# Antibody substitutions against an HMA domain-containing protein

The site on this HMA domain-containing protein from Bacteroidota poses a mixed chemical problem. Its largely helical surface sets small alanines and glycines among leucines, aromatic rings and charged side chains, so a binder must cover nonpolar patches while accommodating the charges beside them.

Target sequence: MIEVFKTNVSARHHARLLLARIHHTFSDYRATFDLDDCDRILRVEHPSGFIPPAGLIALVRAAGFEAEVLPDDV

Starting antibody Fv: VH: EVQLVQSGAEVKKPGSSVKVSCKASGGSFRDYPISWVRQAPGQGLEWMGGIVPLSGTANYAQKFQGRVTITADESTSTAYMELSSLRSEDTAVYYCARLDILDLNFGSWGQGTLVTVSS VL: NFMLTQPHSVSESPGKTVTISCTRSSGSIGSNLAYWYQQRPGSAPTTVIYRYNKRPSGVPDRFSGSIDSSSNSASLTISGLKTEDEADYYCQSHGDSTGTYVFGGGTKLTVL

Folding the sequences together gives this model.
Amino acid sequence: MIEVFKTNVSARHHARLLLARIHHTFSDYRATFDLDDCDRILRVEHPSGFIPPAGLIALVRAAGFEAEVLPDDV
Amino acid sequence: EVQLVQSGAEVKKPGSSVKVSCKASGGSFRDYPISWVRQAPGQGLEWMGGIVPLSGTANYAQKFQGRVTITADESTSTAYMELSSLRSEDTAVYYCARLDILDLNFGSWGQGTLVTVSS
Amino acid sequence: NFMLTQPHSVSESPGKTVTISCTRSSGSIGSNLAYWYQQRPGSAPTTVIYRYNKRPSGVPDRFSGSIDSSSNSASLTISGLKTEDEADYYCQSHGDSTGTYVFGGGTKLTVL
């Protein structure tokens, strides 16, 4: 499964720290940032399962940033 | 292991301000958000606000917006909460609490600081 | 702005099971996480449940958490009640804004 989030993360060092926290908390997830995108995209992949967005959003918000799910095209 | 040690009890008059300190030891101060939670006598827990060291921002419950200021001093590993325009309803035990960045719960709490507001 | 509503008190006999509810007045409980804290008199709270249904190390497995989307609520269930479980219990969820949090009103558990 793949989930895509709009964020307000702009600095690369913040993105690296958040990715480290995400991978530690959700060890089966594969996460990357696209900071060149106007939405500062966080992309998360879970090859073998689901991605409930609440934990990821809460983790990003606990660090002082915003995250919201970008709707999938059906 | 993180310990949070708060400043001592205070007695204040209505209309004054109070500033409570919370010194963190035994861990990285910068990595963990610090929140302030109060509890009036016989009442429940009430989140007031917190500071996020990573982004350098403070956030407040809407009820306290404009009366509370939360700051941090990284050089001393100390967070502060200042509540202004005190009223008798502000009599409470004030806790600092640290958010666990992996479990996302408030995993460490200070001992609490009693603030009494009386004329 | 929303509220987390808990019963003011619950009581039950040792060895029995109790459930404490926590209803969120707006916004989905399933999208905002739920946490439970135990507080004994004169002490700071301690975590018994995090992120809906997970237990910190050292919390007995007779403590469990769940959610119900249809009632927009979280629940703390304590089975095999012991007298040491007598305490105040608070639910907590994430606020509507970044870095904000909300506690429920608290529930006094009496073990008779």
């Amino acid at each position: 499964m793949i989930e895509v989030f709009k964020t307000n993360v702009s600095a690369r060092h913040h993105a690296r720290l958040l990715l480290a926290r995400i991978h530690h908390t959700f060890s089966d997830y594969r996460a990357t940032f696209d900071l060149d995108d106007c939405d500062r995209i966080l992309r998360v992949e879970h090859p073998s399962g689901f991605i409930p967005p609440a934990g990821l959003i809460a983790l990003v918000r606990a660090a002082g940033f915003e995250a919201e799910v970008l709707p999938d095209d059906v | 292991e993180v310990q949070l040690v708060q400043s001592g009890a205070e007695v204040k008059k209505p209309g004054s301000s109070v500033k409570v300190s919370c010194k963190a030891s035994g861990g990285s101060f910068r990595d963990y958000p610090i929140s302030w939670v109060r509890q009036a006598p016989g009442q429940g827990l009430e989140w007031m606000g917190g500071i996020v060291p990573l982004s350098g921002t403070a956030n407040y419950a809407q009820k306290f917006q404009g009366r509370v200021t939360i700051t941090a001093d990284e050089s001393t590993s100390t967070a502060y909460m200042e509540l202004s325009s005190l009223r008798s309803e502000d009599t409470a035990v004030y806790y600092c609490a640290r958010l666990d960045i992996l479990d996302l719960n408030f995993g460490s709490w200070g001992q609490g600081t009693l603030v009494t507001v009386s004329s | 702005n929303f509220m987390l509503t808990q019963p003011h008190s619950v009581s039950e006999s040792p060895g029995k099971t109790v459930t404490i509810s926590c209803t969120r007045s707006s916004g989905s409980i399933g999208s905002n996480l739920a946490y439970w804290y135990q507080q004994r008199p004169g002490s700071a709270p301690t975590t018994v449940i995090y992120r809906y249904n997970k237990r910190p190390s050292g919390v007995p497995d007779r403590f469990s958490g769940s959610i119900d989307s249809s009632s927009n609520s979280a629940s703390l269930t304590i089975s095999g009640l012991k007298t040491e479980d007598e305490a105040d219990y608070y639910c907590q969820s994430h606020g509507d804004s970044t870095g904000t949090y909300v506690f429920g009103g608290g529930t006094k558990l009496t073990v008779l």

Residues are numbered sequentially along each chain, and antibody residues are labelled heavy or light. The structures and binding effects, however plausible, are computed rather than measured. Each variant is compared with its parent, the best design at that point.

## Heavy leucine 54 to tryptophan

Heavy Leu54, in CDR-H2, rests against target Leu17 and Ala63. Tryptophan leaves the antibody a weaker predicted binder. The variant cannot be placed reliably, so its contacts are unknown, though the large indole may not fit. Leucine stays.

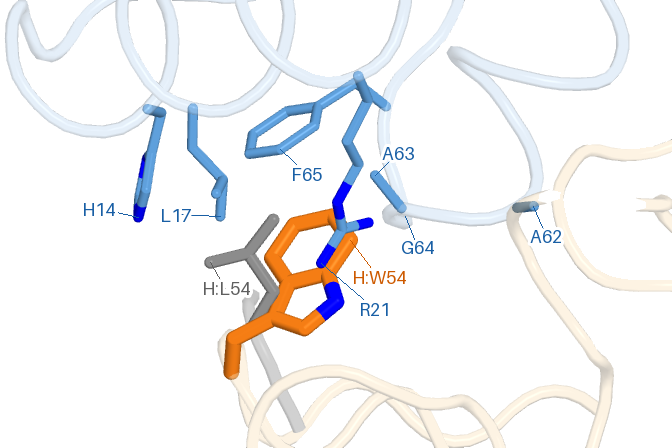
Heavy leucine 54 (gray) to tryptophan (orange), overlaid on the parent's pose, with target residues including Leu17 and Ala63 in blue. Only one of the repeated predictions is pictured each time, with dashes for its possible hydrogen bonds; only those that persist from model to model count as bonds in the text.

## Light leucine 33 to phenylalanine

Light Leu33, in CDR-L1, contacts target Ala54 and Ala58. Phenylalanine here weakens modelled binding and is dropped. No dependable pose emerges, but a rigid ring may be too bulky against this helix.

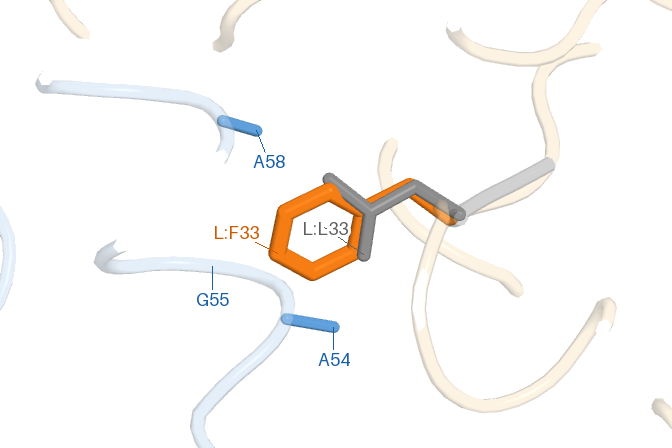
Light leucine 33 to phenylalanine, overlaid on the parent's pose beside target Ala54, Gly55 and Ala58.

## Light threonine 98 to valine

Light Thr98, in CDR-L3, lies against target Arg61, Gly64, Phe65 and Glu66 and hydrogen bonds to Glu66. With valine in place, the antibody is predicted to bind better, and this variant becomes the parent. Valine keeps the same neighbors without the hydrogen bond. It has a methyl where threonine has a hydroxyl, suggesting that nonpolar fit is worth more here than that bond.

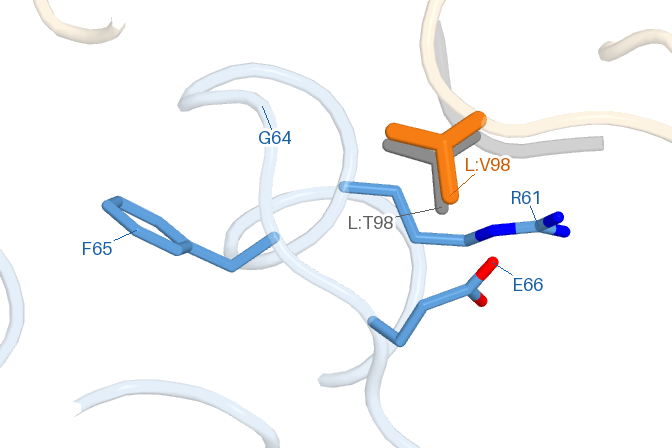
Light threonine 98 to valine, with target Arg61, Gly64, Phe65 and Glu66.

## Heavy isoleucine 101 to phenylalanine and light glycine 99 to alanine

Heavy Ile101, in CDR-H3, contacts target Arg21, while light Gly99, in CDR-L3, grazes target Arg61. The pair makes the antibody a stronger predicted binder, and both substitutions are kept.

Heavy Phe101 spans target Arg21, Ala62 and Ala63 and makes a backbone hydrogen bond with target Thr25. Light Ala99 bonds backbone to backbone with target Arg61, which also gains a backbone hydrogen bond with light Ser97. The ring may fill space while alanine steadies its loop, but their contributions cannot be separated.

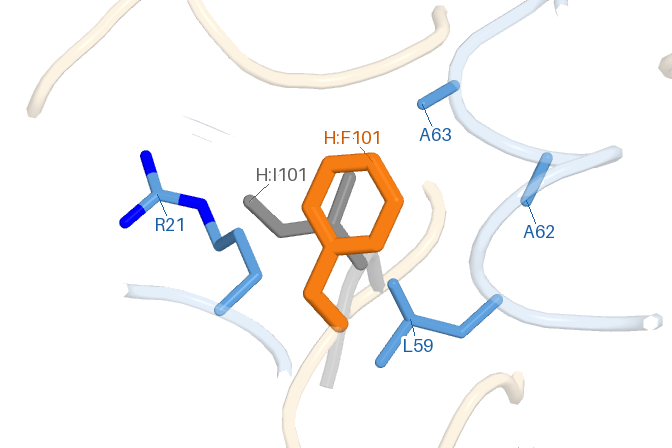
Heavy isoleucine 101 to phenylalanine, with target Arg21, Leu59, Ala62 and Ala63.

## Heavy phenylalanine 101 to aspartate

Heavy Phe101 covers target Arg21, Ala62 and Ala63 and bonds to Thr25. Aspartate greatly weakens predicted binding, so phenylalanine stays. The acid forms a salt bridge with target Arg21 but loses the other contacts. An ion pair apparently cannot repay the lost nonpolar coverage.

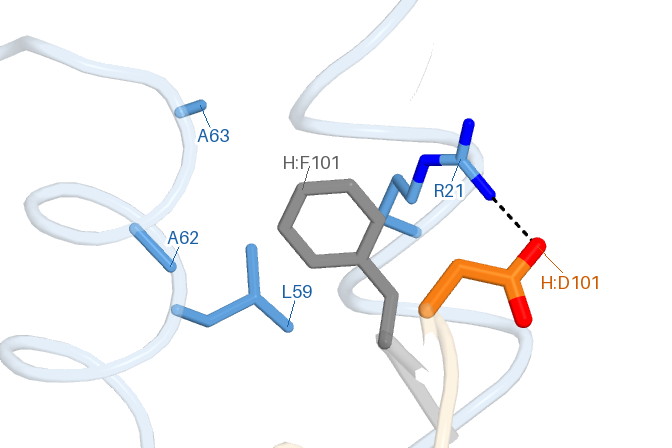
Heavy phenylalanine 101 to aspartate, with target Arg21, Ala62 and Ala63.

## Heavy leucine 54 to glutamate and light glycine 30 to proline

Heavy Leu54 now sits against target His14, and light Gly30, in CDR-L1, brushes target Ala54. With both substitutions in place, the antibody is expected to bind far worse, and neither is kept. There is no reliable pose to explain this. The new charge or proline's backbone constraint could be responsible.

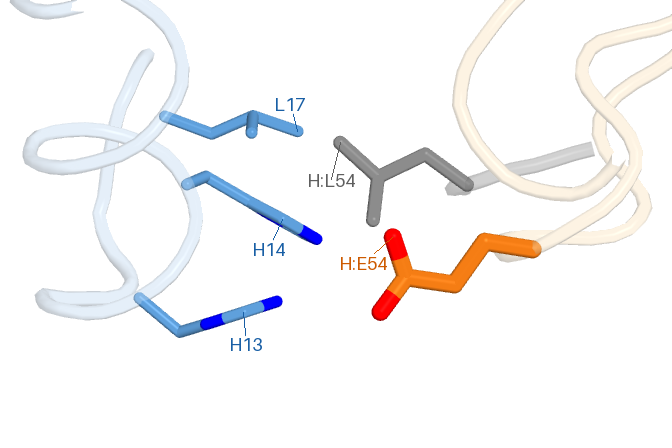
Heavy leucine 54 to glutamate, overlaid on the parent's pose beside target His13, His14 and Leu17.

## Heavy phenylalanine 101 to isoleucine and light valine 98 to threonine

These reversions replace the ring over target Arg21, Ala62 and Ala63 and the valine against target Arg61 and Gly64 through Glu66. They leave a much weaker predicted binder, and the parent stands.

Isoleucine makes only glancing contacts, and threonine holds none steadily. The salt bridge from heavy Asp31 to target Arg21 also disappears, as does light Leu33's contact with target Ala54. Light Ala99 is still present, so it seems unable to sustain the earlier gains alone.

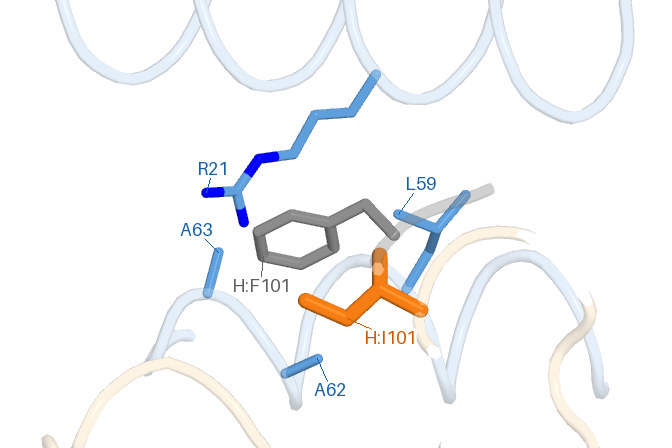
Heavy phenylalanine 101 to isoleucine, with target Arg21, Leu59, Ala62 and Ala63.

## Heavy tyrosine 32 to threonine

Heavy Tyr32, in CDR-H1, only skims target Arg21. Threonine leaves computed binding about as it is, and the parent keeps tyrosine. The smaller residue has no lasting target contact, suggesting that this position contributes little.

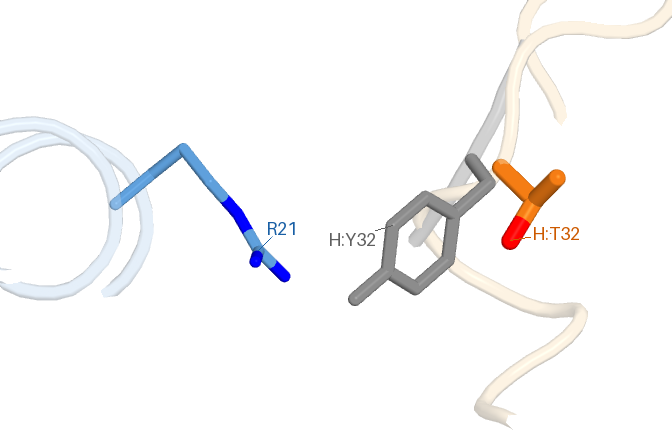
Heavy tyrosine 32 to threonine, with target Arg21.

## Heavy aspartate 31 to isoleucine and heavy phenylalanine 101 to leucine

Heavy Asp31, in CDR-H1, forms a salt bridge with target Arg21, which heavy Phe101 also contacts. With both replaced, the antibody is predicted to bind far worse, and the variant is dropped. Its pose is uncertain. Removing both the charge partner and the ring beside that arginine is a plausible cause, though neither substitution is isolated.

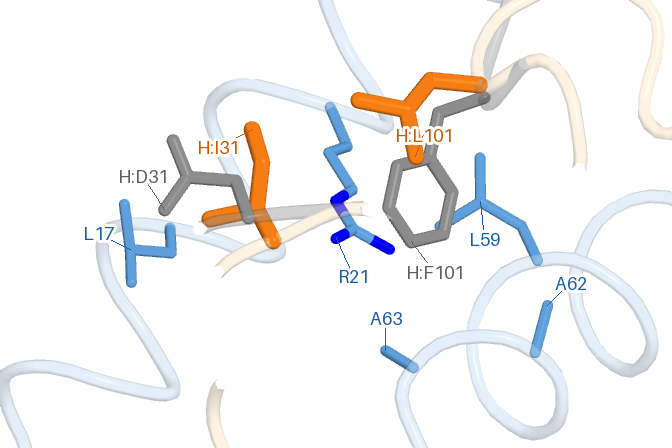
Heavy aspartate 31 to isoleucine and heavy phenylalanine 101 to leucine, with target Leu17, Arg21, Ala62 and Ala63.

## Heavy leucine 99 to valine

Heavy Leu99, in CDR-H3, touches target Ala62. Valine leaves the antibody a weaker modelled binder and is not kept. It makes no steady target contact, probably because it is too short to reach.

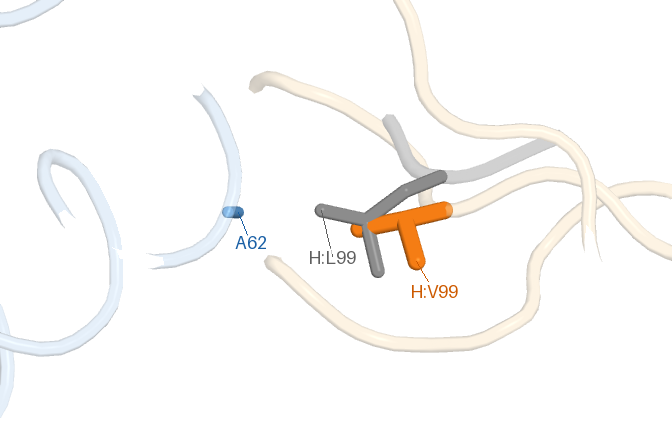
Heavy leucine 99 to valine, with target Ala62.

## Heavy serine 55 to threonine

Heavy Ser55, in CDR-H2, has no consistent contact with the target. Threonine strengthens predicted binding and joins the parent. It meets target Phe65, so its extra methyl likely adds nonpolar contact while the hydroxyl is preserved.

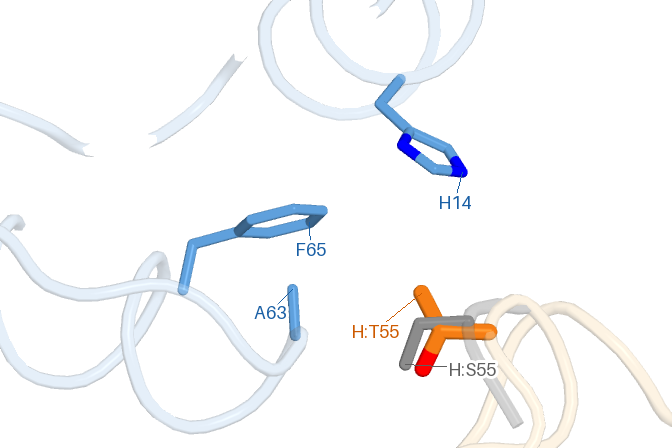
Heavy serine 55 to threonine, with target His14, Ala63 and Phe65.

## Light valine 98 to glutamate

Light Val98 nestles against target Arg61, Gly64, Phe65 and Glu66. With glutamate in place, the antibody is expected to bind far worse, so valine stays.

A backbone hydrogen bond to target Glu66 replaces that packing, and light Ser97 and Ala99 lose their bonds to target Arg61. New heavy chain contacts with target Gly55 and Ala62 do not compensate. Lost fit, perhaps compounded by repulsion from target Glu66, may displace the loop.

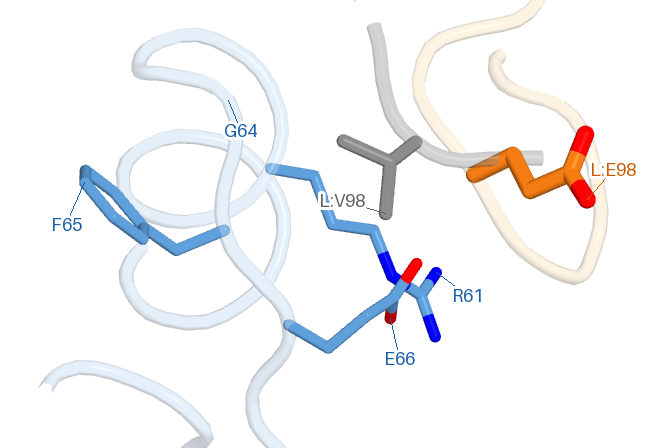
Light valine 98 to glutamate, with target Arg61, Phe65 and Glu66.

## Light valine 98 to histidine

Light Val98 occupies the same patch, between neighbors bonded to target Arg61. Histidine makes the antibody a weaker predicted binder and is dropped. It hydrogen bonds to target Glu66, and heavy Pro33 and Leu104 gain contacts, but valine's packing and the flanking bonds are lost. As with threonine and glutamate, polar bonding seems a poor substitute for compact nonpolar fit.

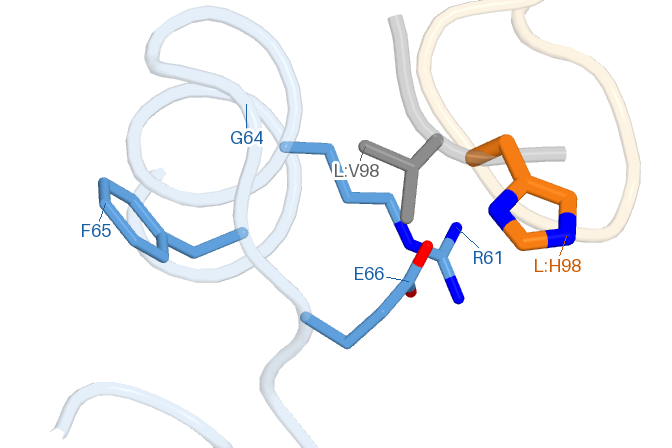
Light valine 98 to histidine, with target Arg61, Phe65 and Glu66.

## Heavy leucine 99 to phenylalanine

In the current parent, heavy Leu99 scarcely reaches target Ala62. Phenylalanine strengthens modelled binding and is carried forward. The ring settles on that alanine, and heavy Leu104 gains contact with target Gly55. Together with the valine result, this suggests that the position rewards reach.

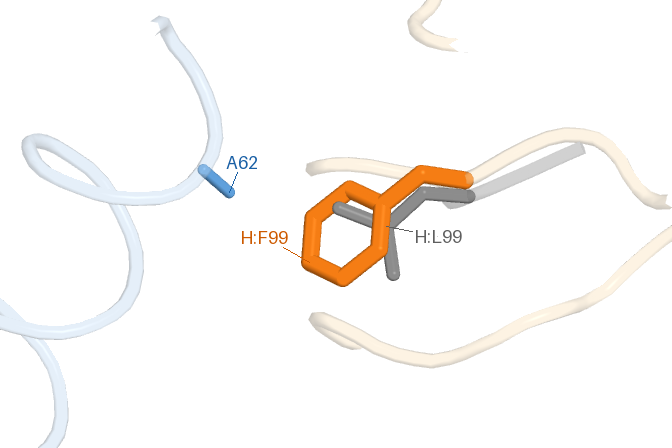
Heavy leucine 99 to phenylalanine, with target Ala62.

## Light alanine 99 to glutamate

Light Ala99 bonds backbone to backbone with target Arg61. With glutamate in place, the antibody is predicted to bind far worse, and alanine stays. That bond survives, but light Asp96 loses its own to the same arginine, and heavy Leu54 and Thr55 part from target Leu17 and Phe65, respectively. The longer, charged side chain may shift how the whole antibody sits.

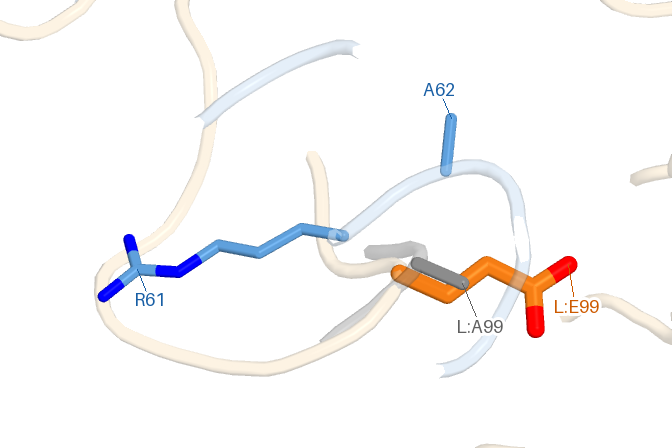
Light alanine 99 to glutamate, with target Arg61 and Ala62.

## Heavy aspartate 31 to leucine and heavy leucine 104 to isoleucine

Heavy Asp31 holds target Arg21 through packing, a salt bridge and a backbone hydrogen bond. Heavy Leu104, in CDR-H3, covers target Gly55 and Leu59. The substitutions leave a much weaker predicted binder, and neither is kept.

Heavy Leu31 touches target Leu17 and Arg21 without either polar interaction, and heavy Ile104 retains only target Leu59. Lost charge pairing, altered branching or both may account for the decline.

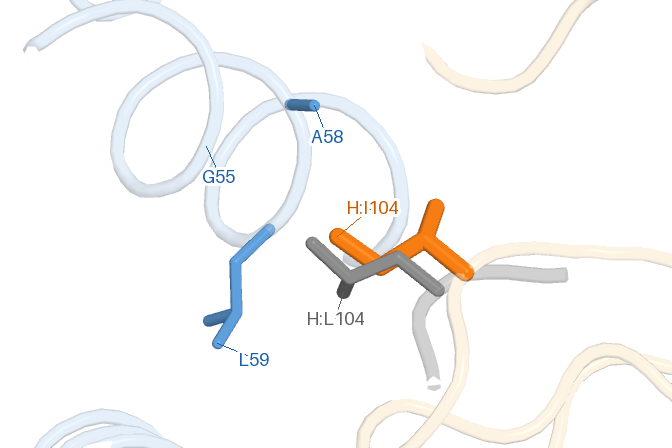
Heavy leucine 104 to isoleucine, with target Gly55, Ala58 and Leu59.

## Light leucine 33 to alanine

Light Leu33 leans on target Ala54. Alanine sharply weakens computed binding, so leucine remains. The short side chain holds no steady target contact. Since phenylalanine also fares worse, this position appears to need intermediate bulk.

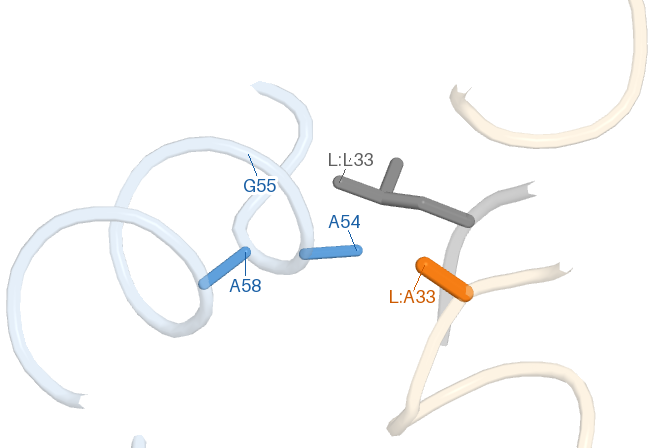
Light leucine 33 to alanine, with target Ala54, Gly55 and Ala58.

## Heavy aspartate 31 to arginine and light arginine 51 to isoleucine

Heavy Asp31 pairs with target Arg21, while light Arg51, in CDR-L2, lightly touches target Phe26. With both substitutions in place, the antibody is expected to bind far worse, and the parent stands.

Heavy Arg31 keeps the packing and backbone hydrogen bond but loses the salt bridge. Light Ile51 has no stable contact, although light Gly95 gains a backbone hydrogen bond to target Arg61. Repulsion between heavy Arg31 and target Arg21 is a likely cost, but the light substitution may also matter.

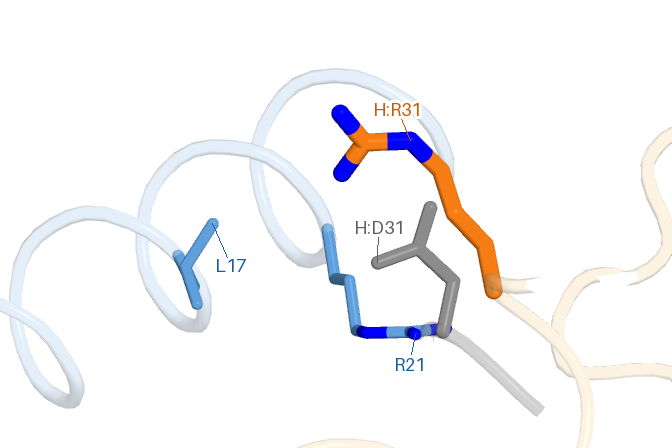
Heavy aspartate 31 to arginine, with target Leu17 and Arg21.

## The combined substitutions

The best design is the variant that introduces heavy phenylalanine 99. It also carries heavy serine 55 to threonine, heavy isoleucine 101 to phenylalanine, light threonine 98 to valine and light glycine 99 to alanine. It is predicted to bind far better than the starting antibody, with a confidently modelled interface.

Final sequence: VH: EVQLVQSGAEVKKPGSSVKVSCKASGGSFRDYPISWVRQAPGQGLEWMGGIVPLTGTANYAQKFQGRVTITADESTSTAYMELSSLRSEDTAVYYCARFDFLDLNFGSWGQGTLVTVSS VL: NFMLTQPHSVSESPGKTVTISCTRSSGSIGSNLAYWYQQRPGSAPTTVIYRYNKRPSGVPDRFSGSIDSSSNSASLTISGLKTEDEADYYCQSHGDSVATYVFGGGTKLTVL

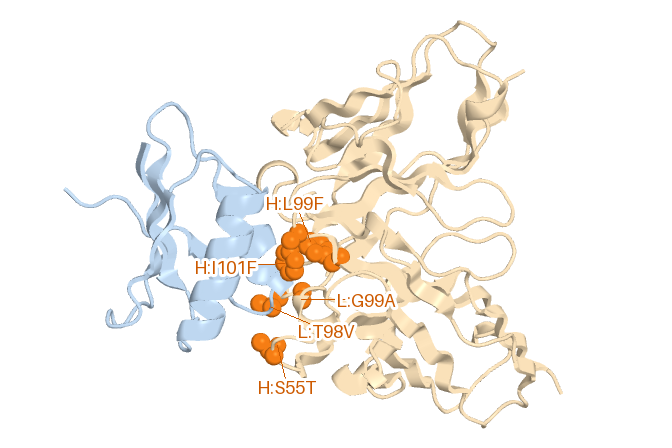
The final complex, with the target pale blue, the antibody pale orange and side chains that differ from the start as orange spheres.

## What this target wants

The predictions favor nonpolar coverage of the target's small helical residues. Phenylalanines at heavy 99 and 101 reach target Ala62, and the latter also spans target Arg21, Leu59 and Ala63. Leucine is the favored size at light 33, over target Ala54. Around target Phe65, compact branched residues do best: valine at light 98 and threonine at heavy 55. Heavy Leu54 and Leu104 extend the coverage, though the evidence for the latter comes from a paired substitution.

The target's Arg21 and Arg61 appear to want different partners. Arg21 takes a salt bridge from heavy Asp31, and every variant lacking that aspartate is predicted to bind far worse, although each carries a second substitution. Arg61 is held by backbone hydrogen bonds with light Asp96, Ser97 and Ala99, with small alanine preferred over glutamate at light 99.

The predictions argue against acids at heavy 101 and light 98 or 99, shorter side chains at heavy 99 or light 33, and large rings at heavy 54 or light 33. Where a variant trades close packing for a new hydrogen bond or salt bridge, the modelled outcome favors the packing.